# Reading a nanobody's interface with a URI domain endonuclease

The surface this nanobody covers on its target, a bacterial endonuclease containing a URI domain, has two parts. Helices bearing arginines, glutamates and leucines face the binder's CDR1 and CDR2 loops, while a neighboring strand pairs with the backbone of CDR3.

Target sequence: MDGEAAPREKRYWVYILRCADGTLYTGITNDVPRRLAAHNSGRGAKYTRGRGPVELVYREACGEKSAALRREAAVKRLSREEKLRLMGEVCQ

Starting nanobody: EVQLVESGGGVVQPGRSLRLSCAASGFLFRLYAMHWVRQAPGKGLEWIGNIDFDGTTNYNPSLKSLVTISRDDSTNTLYLQMNSLRAEDTAIYYCARQSPFYYPTTGNLGAFDSWGKGTLVTVSS

Modelled complex:
């Protein structure tokens, strides 16, 4: 279920995956289901290859790609504990 | 529990300046876009502006010259500086947290998932 604030083709998401080894991977995409499938088929990021299957555990709407890239950088700098806390705060 | 508590309101004379504060707790404040909204007597909600996690600000064009929004992530505090106050600025002033599930736009007041109870500013001689 997506928000309706902007045209869908310009809507980017920041997301977090839990890999099979328990580590967390942060990325952006404008199509979460397609990107998740790419990760699980080994055509995603280098980091997630060999760490599958991956599970989507967080996403947030960011709007245009530039905003998503800035947000991705900020989320990547979070510690594991901070990422887990953010995940819990948003899932309410 | 998310809590937002506004302070700094009161009665002020026209032409004066006033700084409002919003104390935030119960969430990772530094990661959220934060907004100020006001409601004058008998009127609807009016968006004042926001400040994103990276410090980028956006303002209602009609108020841009009169207000400045800032944040202090070390104290989890959001600020609204208002200058050259007029009687029409009399209102209850609210801070609000932007929901990550909604794409932020000016005027989309339904995109806020937490609100303070507000602080009253009365501009009167």

All structures and binding effects described here are predicted by computation, and none is measured. Each design is made from and compared with the parent sequence, meaning the best one so far. Residues are numbered sequentially along each chain, without an antibody scheme.

## CDR2 and the helix bearing Arg70

The first design makes F53Q. The binder's Phe53 rests against the target's Arg70, Arg71 and Ala74. The edit is predicted to leave the nanobody a weaker binder and is dropped. No reliable pose emerges, but glutamine probably cannot replace a flat ring against alanine and the arginines' hydrocarbon stems.

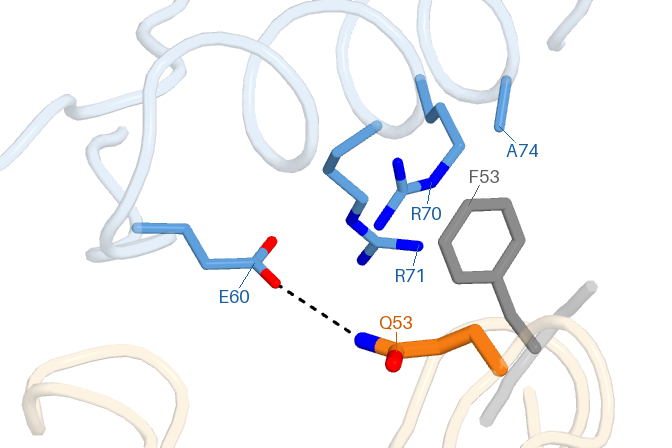
F53Q near target Arg70, Arg71 and Ala74, with the old side chain gray, the new one orange and target residues blue. Dashes in these pictures mark polar contacts in a single prediction; the discussion ignores those that don't recur across predictions.

F53W + D54E changes that ring together with the binder's Asp54, which forms a salt bridge to target Arg70. The pair strengthens predicted binding and enters the parent sequence. Trp53 covers the same target residues, while Glu54 keeps the bridge and also lies against Arg70. A broader ring and a longer acid may both help, though their effects cannot be separated.

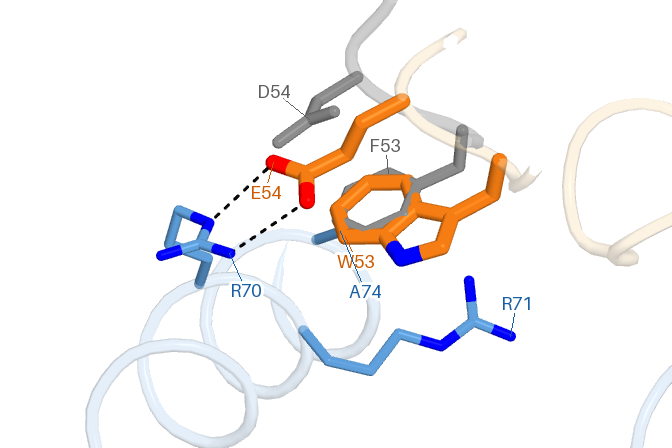
F53W + D54E beside target Arg70, Arg71 and Ala74.

E54R reverses the charge of the glutamate paired with target Arg70. The computed verdict is strongly unfavorable, so Glu54 stays. The complex cannot be placed with confidence, but swapping a salt bridge for neighboring positive charges is a likely cause.

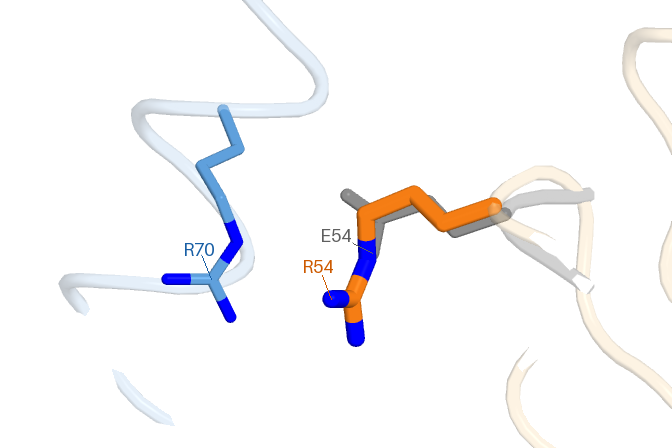
E54R beside target Arg70.

## The helical face and the CDR3 rim

In L31Y + R97N, the binder's Leu31 starts out against target Leu78 and Leu86, with a backbone hydrogen bond to Arg71. Arg97, in CDR3, hydrogen-bonds to the backbone of target Glu89. As modeled, the pair appears to impair binding severely and is discarded. Without a trustworthy pose, either edit could be responsible.

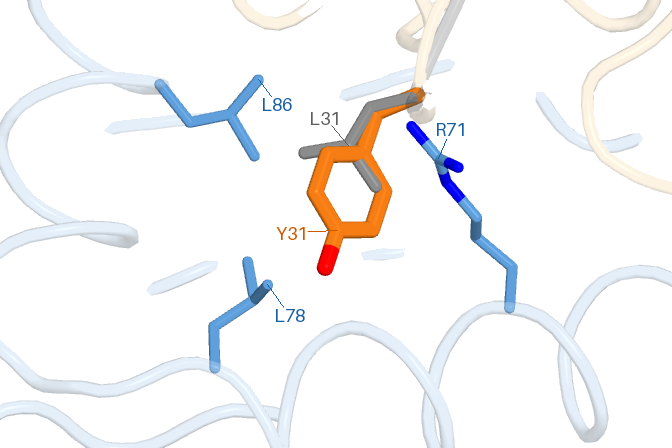
L31Y, laid onto the earlier design's pose, near target Arg71, Leu78 and Leu86.

L31Y alone replaces the same leucine beside target Leu78 and Leu86. It is expected to leave the nanobody a much weaker binder, so Leu31 stays. The tyrosine is thus enough to cause a large loss. The pose is again uncertain, but its bulky, polar-tipped ring may not fit against the target's leucines.

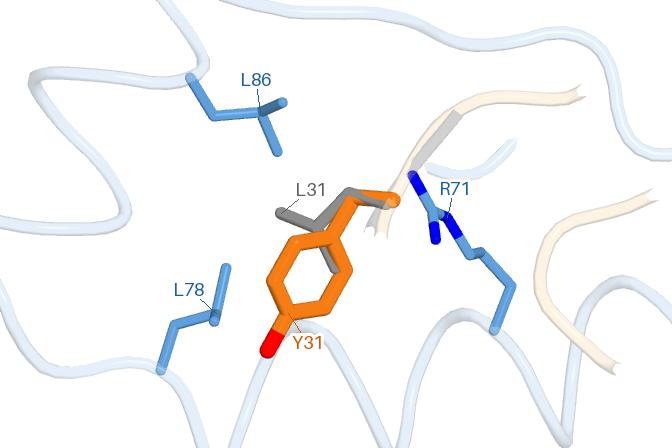
L31Y beside target Arg71, Leu78 and Leu86.

W53Y + T106L alters the tryptophan covering target Arg70, Arg71 and Ala74, plus a CDR3 threonine with no stable partner. The pair weakens modeled binding and is not kept. Tyr53 touches Arg71 and hydrogen-bonds to its backbone, Leu106 grazes target Asp2, and the binder's Leu31 loses target Leu86. Reduced coverage of the helix plausibly outweighs the new bond.

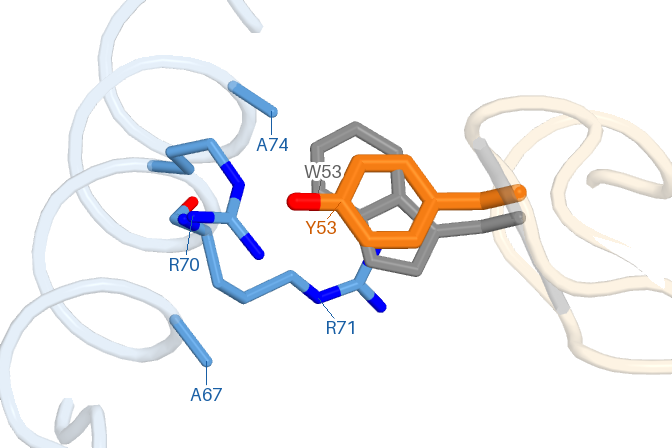
W53Y among target Ala67, Arg70, Arg71 and Ala74.

T105V + G107E edits CDR3, where Thr105 only brushes target Glu4 and Gly107 has no lasting contact. The predicted verdict is neutral, and the parent sequence stands. Neither new side chain settles on the target, which probably explains the indifference.

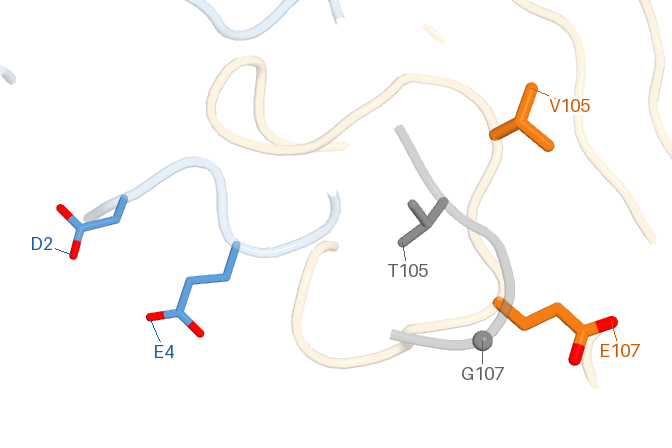
T105V + G107E near target Asp2 and Glu4.

L28D replaces a CDR1 leucine that lies across target Glu82, Arg85 and Glu89 and hydrogen-bonds to Glu89 through its backbone. In the model, it appears to impair binding greatly and is rejected. There is no dependable pose to inspect, but a short acid between two glutamates would likely be repelled.

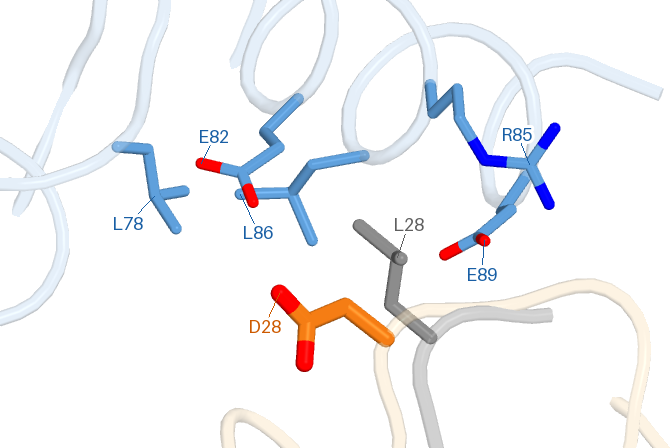
L28D among target Glu82, Arg85, Leu86 and Glu89.

## CDR3 along the strands, CDR1 along the helices

T105H returns to the threonine that skims target Glu4. It leaves the nanobody about an equally good binder in the prediction and is not adopted. His105 finds no steady partner, and contact with target Cys62 passes from the binder's Tyr103 to Pro104, apparently an even trade.

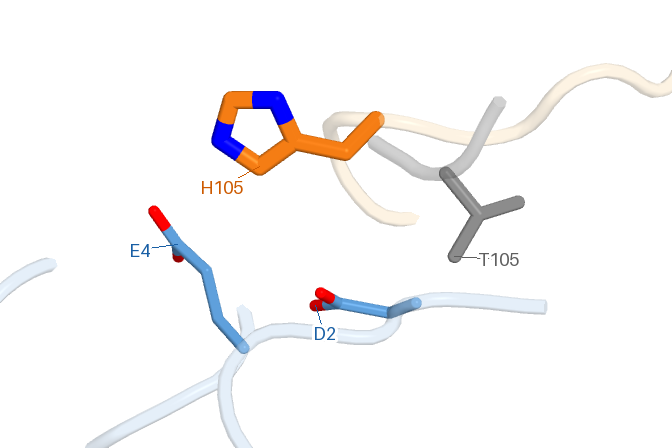
T105H near target Asp2 and Glu4.

L28Q + Y103T changes the leucine on target Glu82, Arg85 and Glu89, and the CDR3 tyrosine on target Arg11, Cys62 and Gly63. The pair leaves computed binding essentially unchanged, and the parent sequence stays. Gln28 preserves the leucine's contacts and adds hydrogen bonds to Glu89 and the Glu82 backbone. Thr103 scarcely reaches target Ala61 and Gly63, and the binder's Leu31 loses target Leu86. A gain in CDR1 may be masking a loss in CDR3.

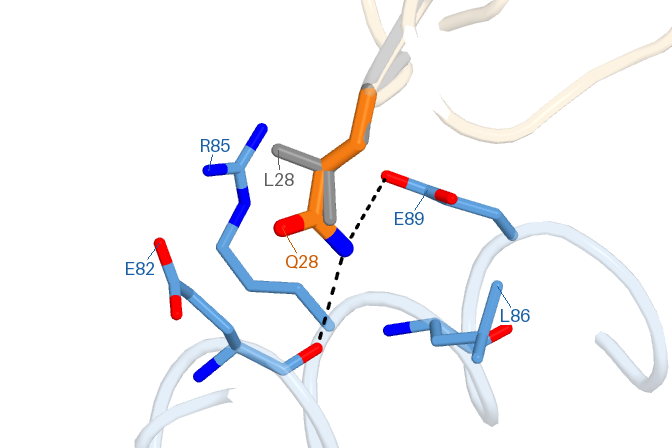
L28Q among target Glu82, Arg85, Leu86 and Glu89.

T105E puts an acid where threonine lightly touches target Glu4. The modeled verdict is neutral, so Thr105 remains. Glu105 makes no persistent contact, suggesting that this position is too peripheral for its chemistry to matter much.

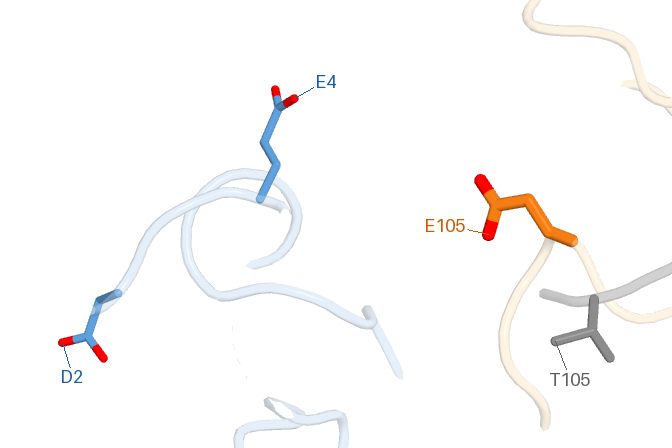
T105E near target Asp2 and Glu4.

Y103F removes the hydroxyl from the ring lying on target Arg11, Cys62 and Gly63. The modeled edit appears to enhance binding and joins the parent sequence. Phe103 keeps Arg11 and Gly63 and gains target Trp13 and Ala61, while the binder's Pro104 takes over Cys62. With no hydroxyl to accommodate, the ring probably sits better on this largely nonpolar patch.

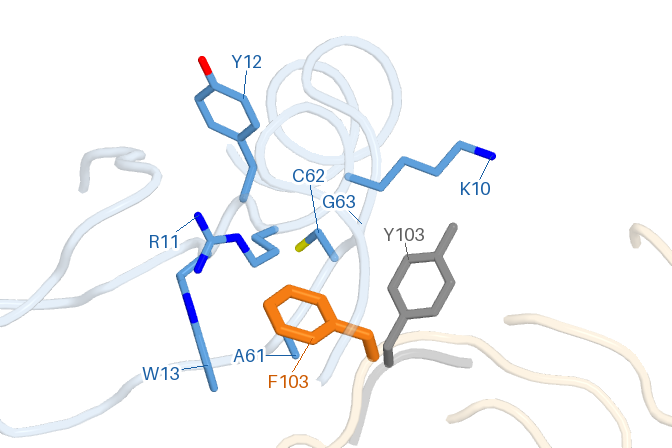
Y103F among target Arg11, Trp13, Ala61, Cys62 and Gly63.

F27N + P104V replaces a CDR1 ring touching target Glu89 and the proline on target Cys62. The result is predicted to be a weaker binder and is set aside. Asn27 hydrogen-bonds to target Arg85, but Val104 has no stable contact. Gains elsewhere include a salt bridge from the binder's Arg97 to Glu89, yet its Leu28 loses the backbone bond to Glu89, and its Leu31 and Tyr32 leave target Leu86. The shift in CDR1 may cost more than it returns.

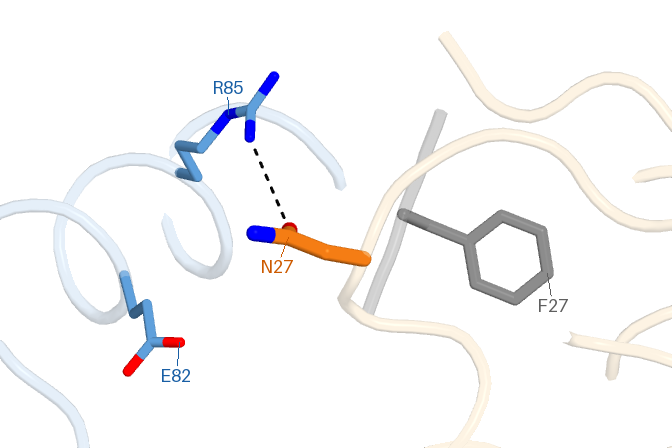
F27N near target Glu82 and Arg85, with the old binder laid onto the new pose.

L31I + F101W changes the leucine against target Leu78 and Leu86 and the CDR3 phenylalanine against target Arg59 and Val90. The pair sharply weakens predicted binding and is dropped. Ile31 retains the leucine's contacts, but Trp101 loses Val90, and the binder's Glu54 no longer lies along target Arg70. Tryptophan may be too large, or isoleucine's branching awkward; the contacts do not fully explain so large a loss.

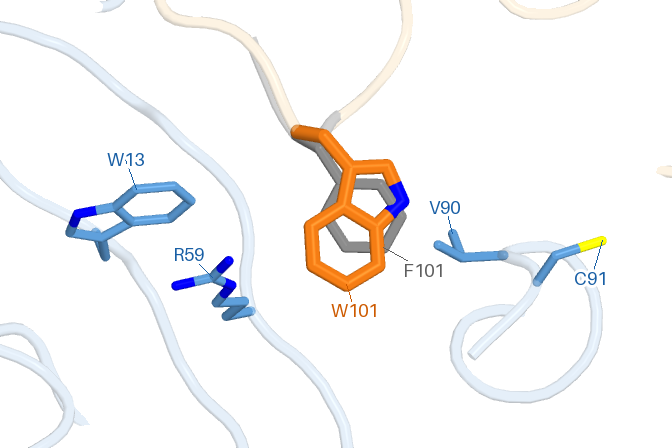
F101W among target Trp13, Arg59, Val90 and Cys91.

W53R + P100I replaces the ring on target Arg70, Arg71 and Ala74, and a CDR3 proline that touches target Glu60 and Val90 and bonds backbone to backbone with Ala61. The computed verdict is strongly unfavorable, and neither edit is kept. No convincing pose results. The target's arginines could repel Arg53, and losing proline's rigidity could loosen the strand pairing.

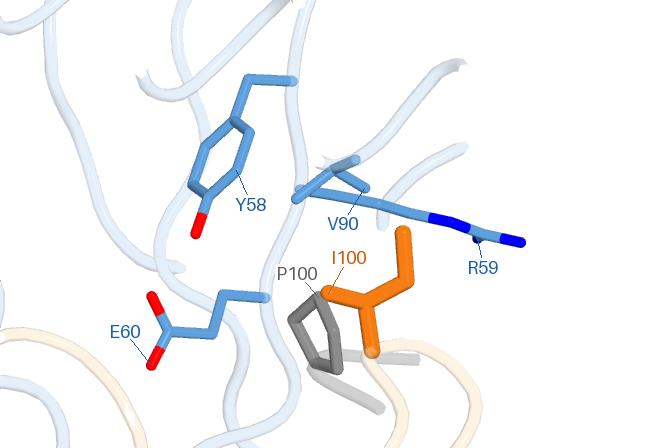
P100I, laid onto the earlier design's pose, near target Tyr58, Arg59, Glu60 and Val90.

L28Q + F101L edits the leucine on target Arg85 and Glu89 and the phenylalanine on target Arg59 and Val90. As modeled, the pair appears to enhance binding greatly, and this design becomes the parent sequence. Gln28 again hydrogen-bonds to target Glu89 and the Glu82 backbone, while Leu101 keeps the ring's partners and adds target Gln92. The binder's Tyr32 and Arg97 gain contacts with Glu89, although its Leu31 and Tyr32 leave target Leu86. A richer polar network and a better-fitting hydrophobe may both contribute, but neither edit is tested alone.

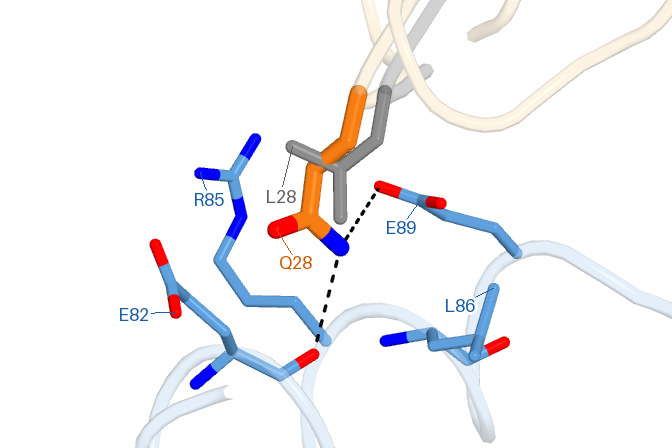
L28Q beside target Glu82, Arg85, Leu86 and Glu89.

## The Arg70 and Trp13 patches

E54Y + F103W changes the salt-bridge partner of target Arg70 and the ring on target Gly3, Arg11, Trp13, Ala61 and Gly63. The pair is expected to leave the nanobody a weaker binder and is not retained. Tyr54 touches and hydrogen-bonds to Arg70 but offers no opposite charge, while Trp103 exchanges Gly3 for target Tyr12. The missing salt bridge is a plausible cause, though the larger ring may share the blame.

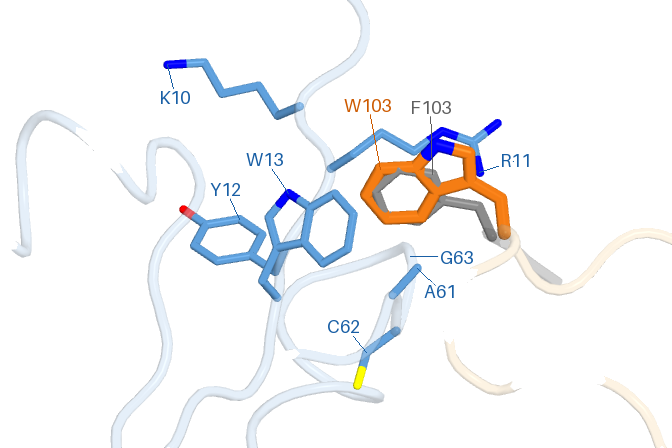
F103W among target Arg11, Tyr12, Trp13, Ala61 and Gly63.

## The whole interface

The best design overall carries L28Q + F53W + D54E + F101L + Y103F and is predicted to bind far better than the start.

Final nanobody: EVQLVESGGGVVQPGRSLRLSCAASGFQFRLYAMHWVRQAPGKGLEWIGNIDWEGTTNYNPSLKSLVTISRDDSTNTLYLQMNSLRAEDTAIYYCARQSPLYFPTTGNLGAFDSWGKGTLVTVSS

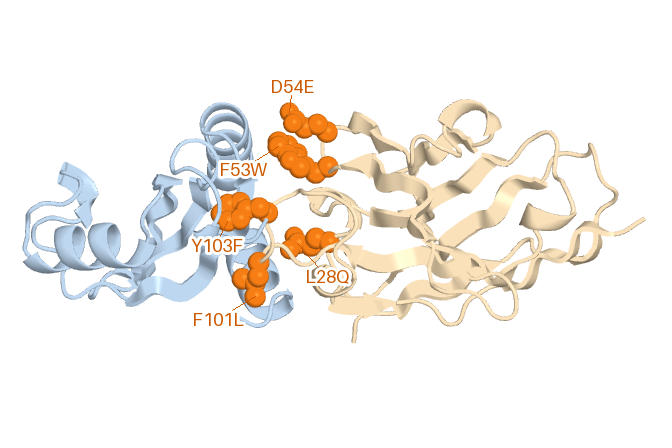
The final complex, with the target pale blue, the binder pale orange and side chains that differ from the start as orange spheres.

In CDR2, the predictions favor a broad aromatic at position 53 and an acid at 54, with tryptophan and glutamate the best pair tried against the target's Arg70 helix. In CDR1, they favor leucine at 31 and an uncharged residue at 28, where glutamine can hydrogen-bond to target Glu82 and Glu89. The binder's Phe27, Tyr32 and Arg97 also gather around Glu89, and its Arg30 pairs with Glu82.

In CDR3, the favored combination keeps prolines at 100 and 104, with leucine at 101 against target Val90 and phenylalanine at 103 against target Trp13. Positions 105 and 107 tolerate the edits tried but offer no predicted gain.

The predictions argue most directly against aspartate at 28, tyrosine at 31, glutamine at 53 and arginine at 54. Arginine at 53 and tryptophan at 101 or 103 also look risky, although that evidence comes only from paired edits.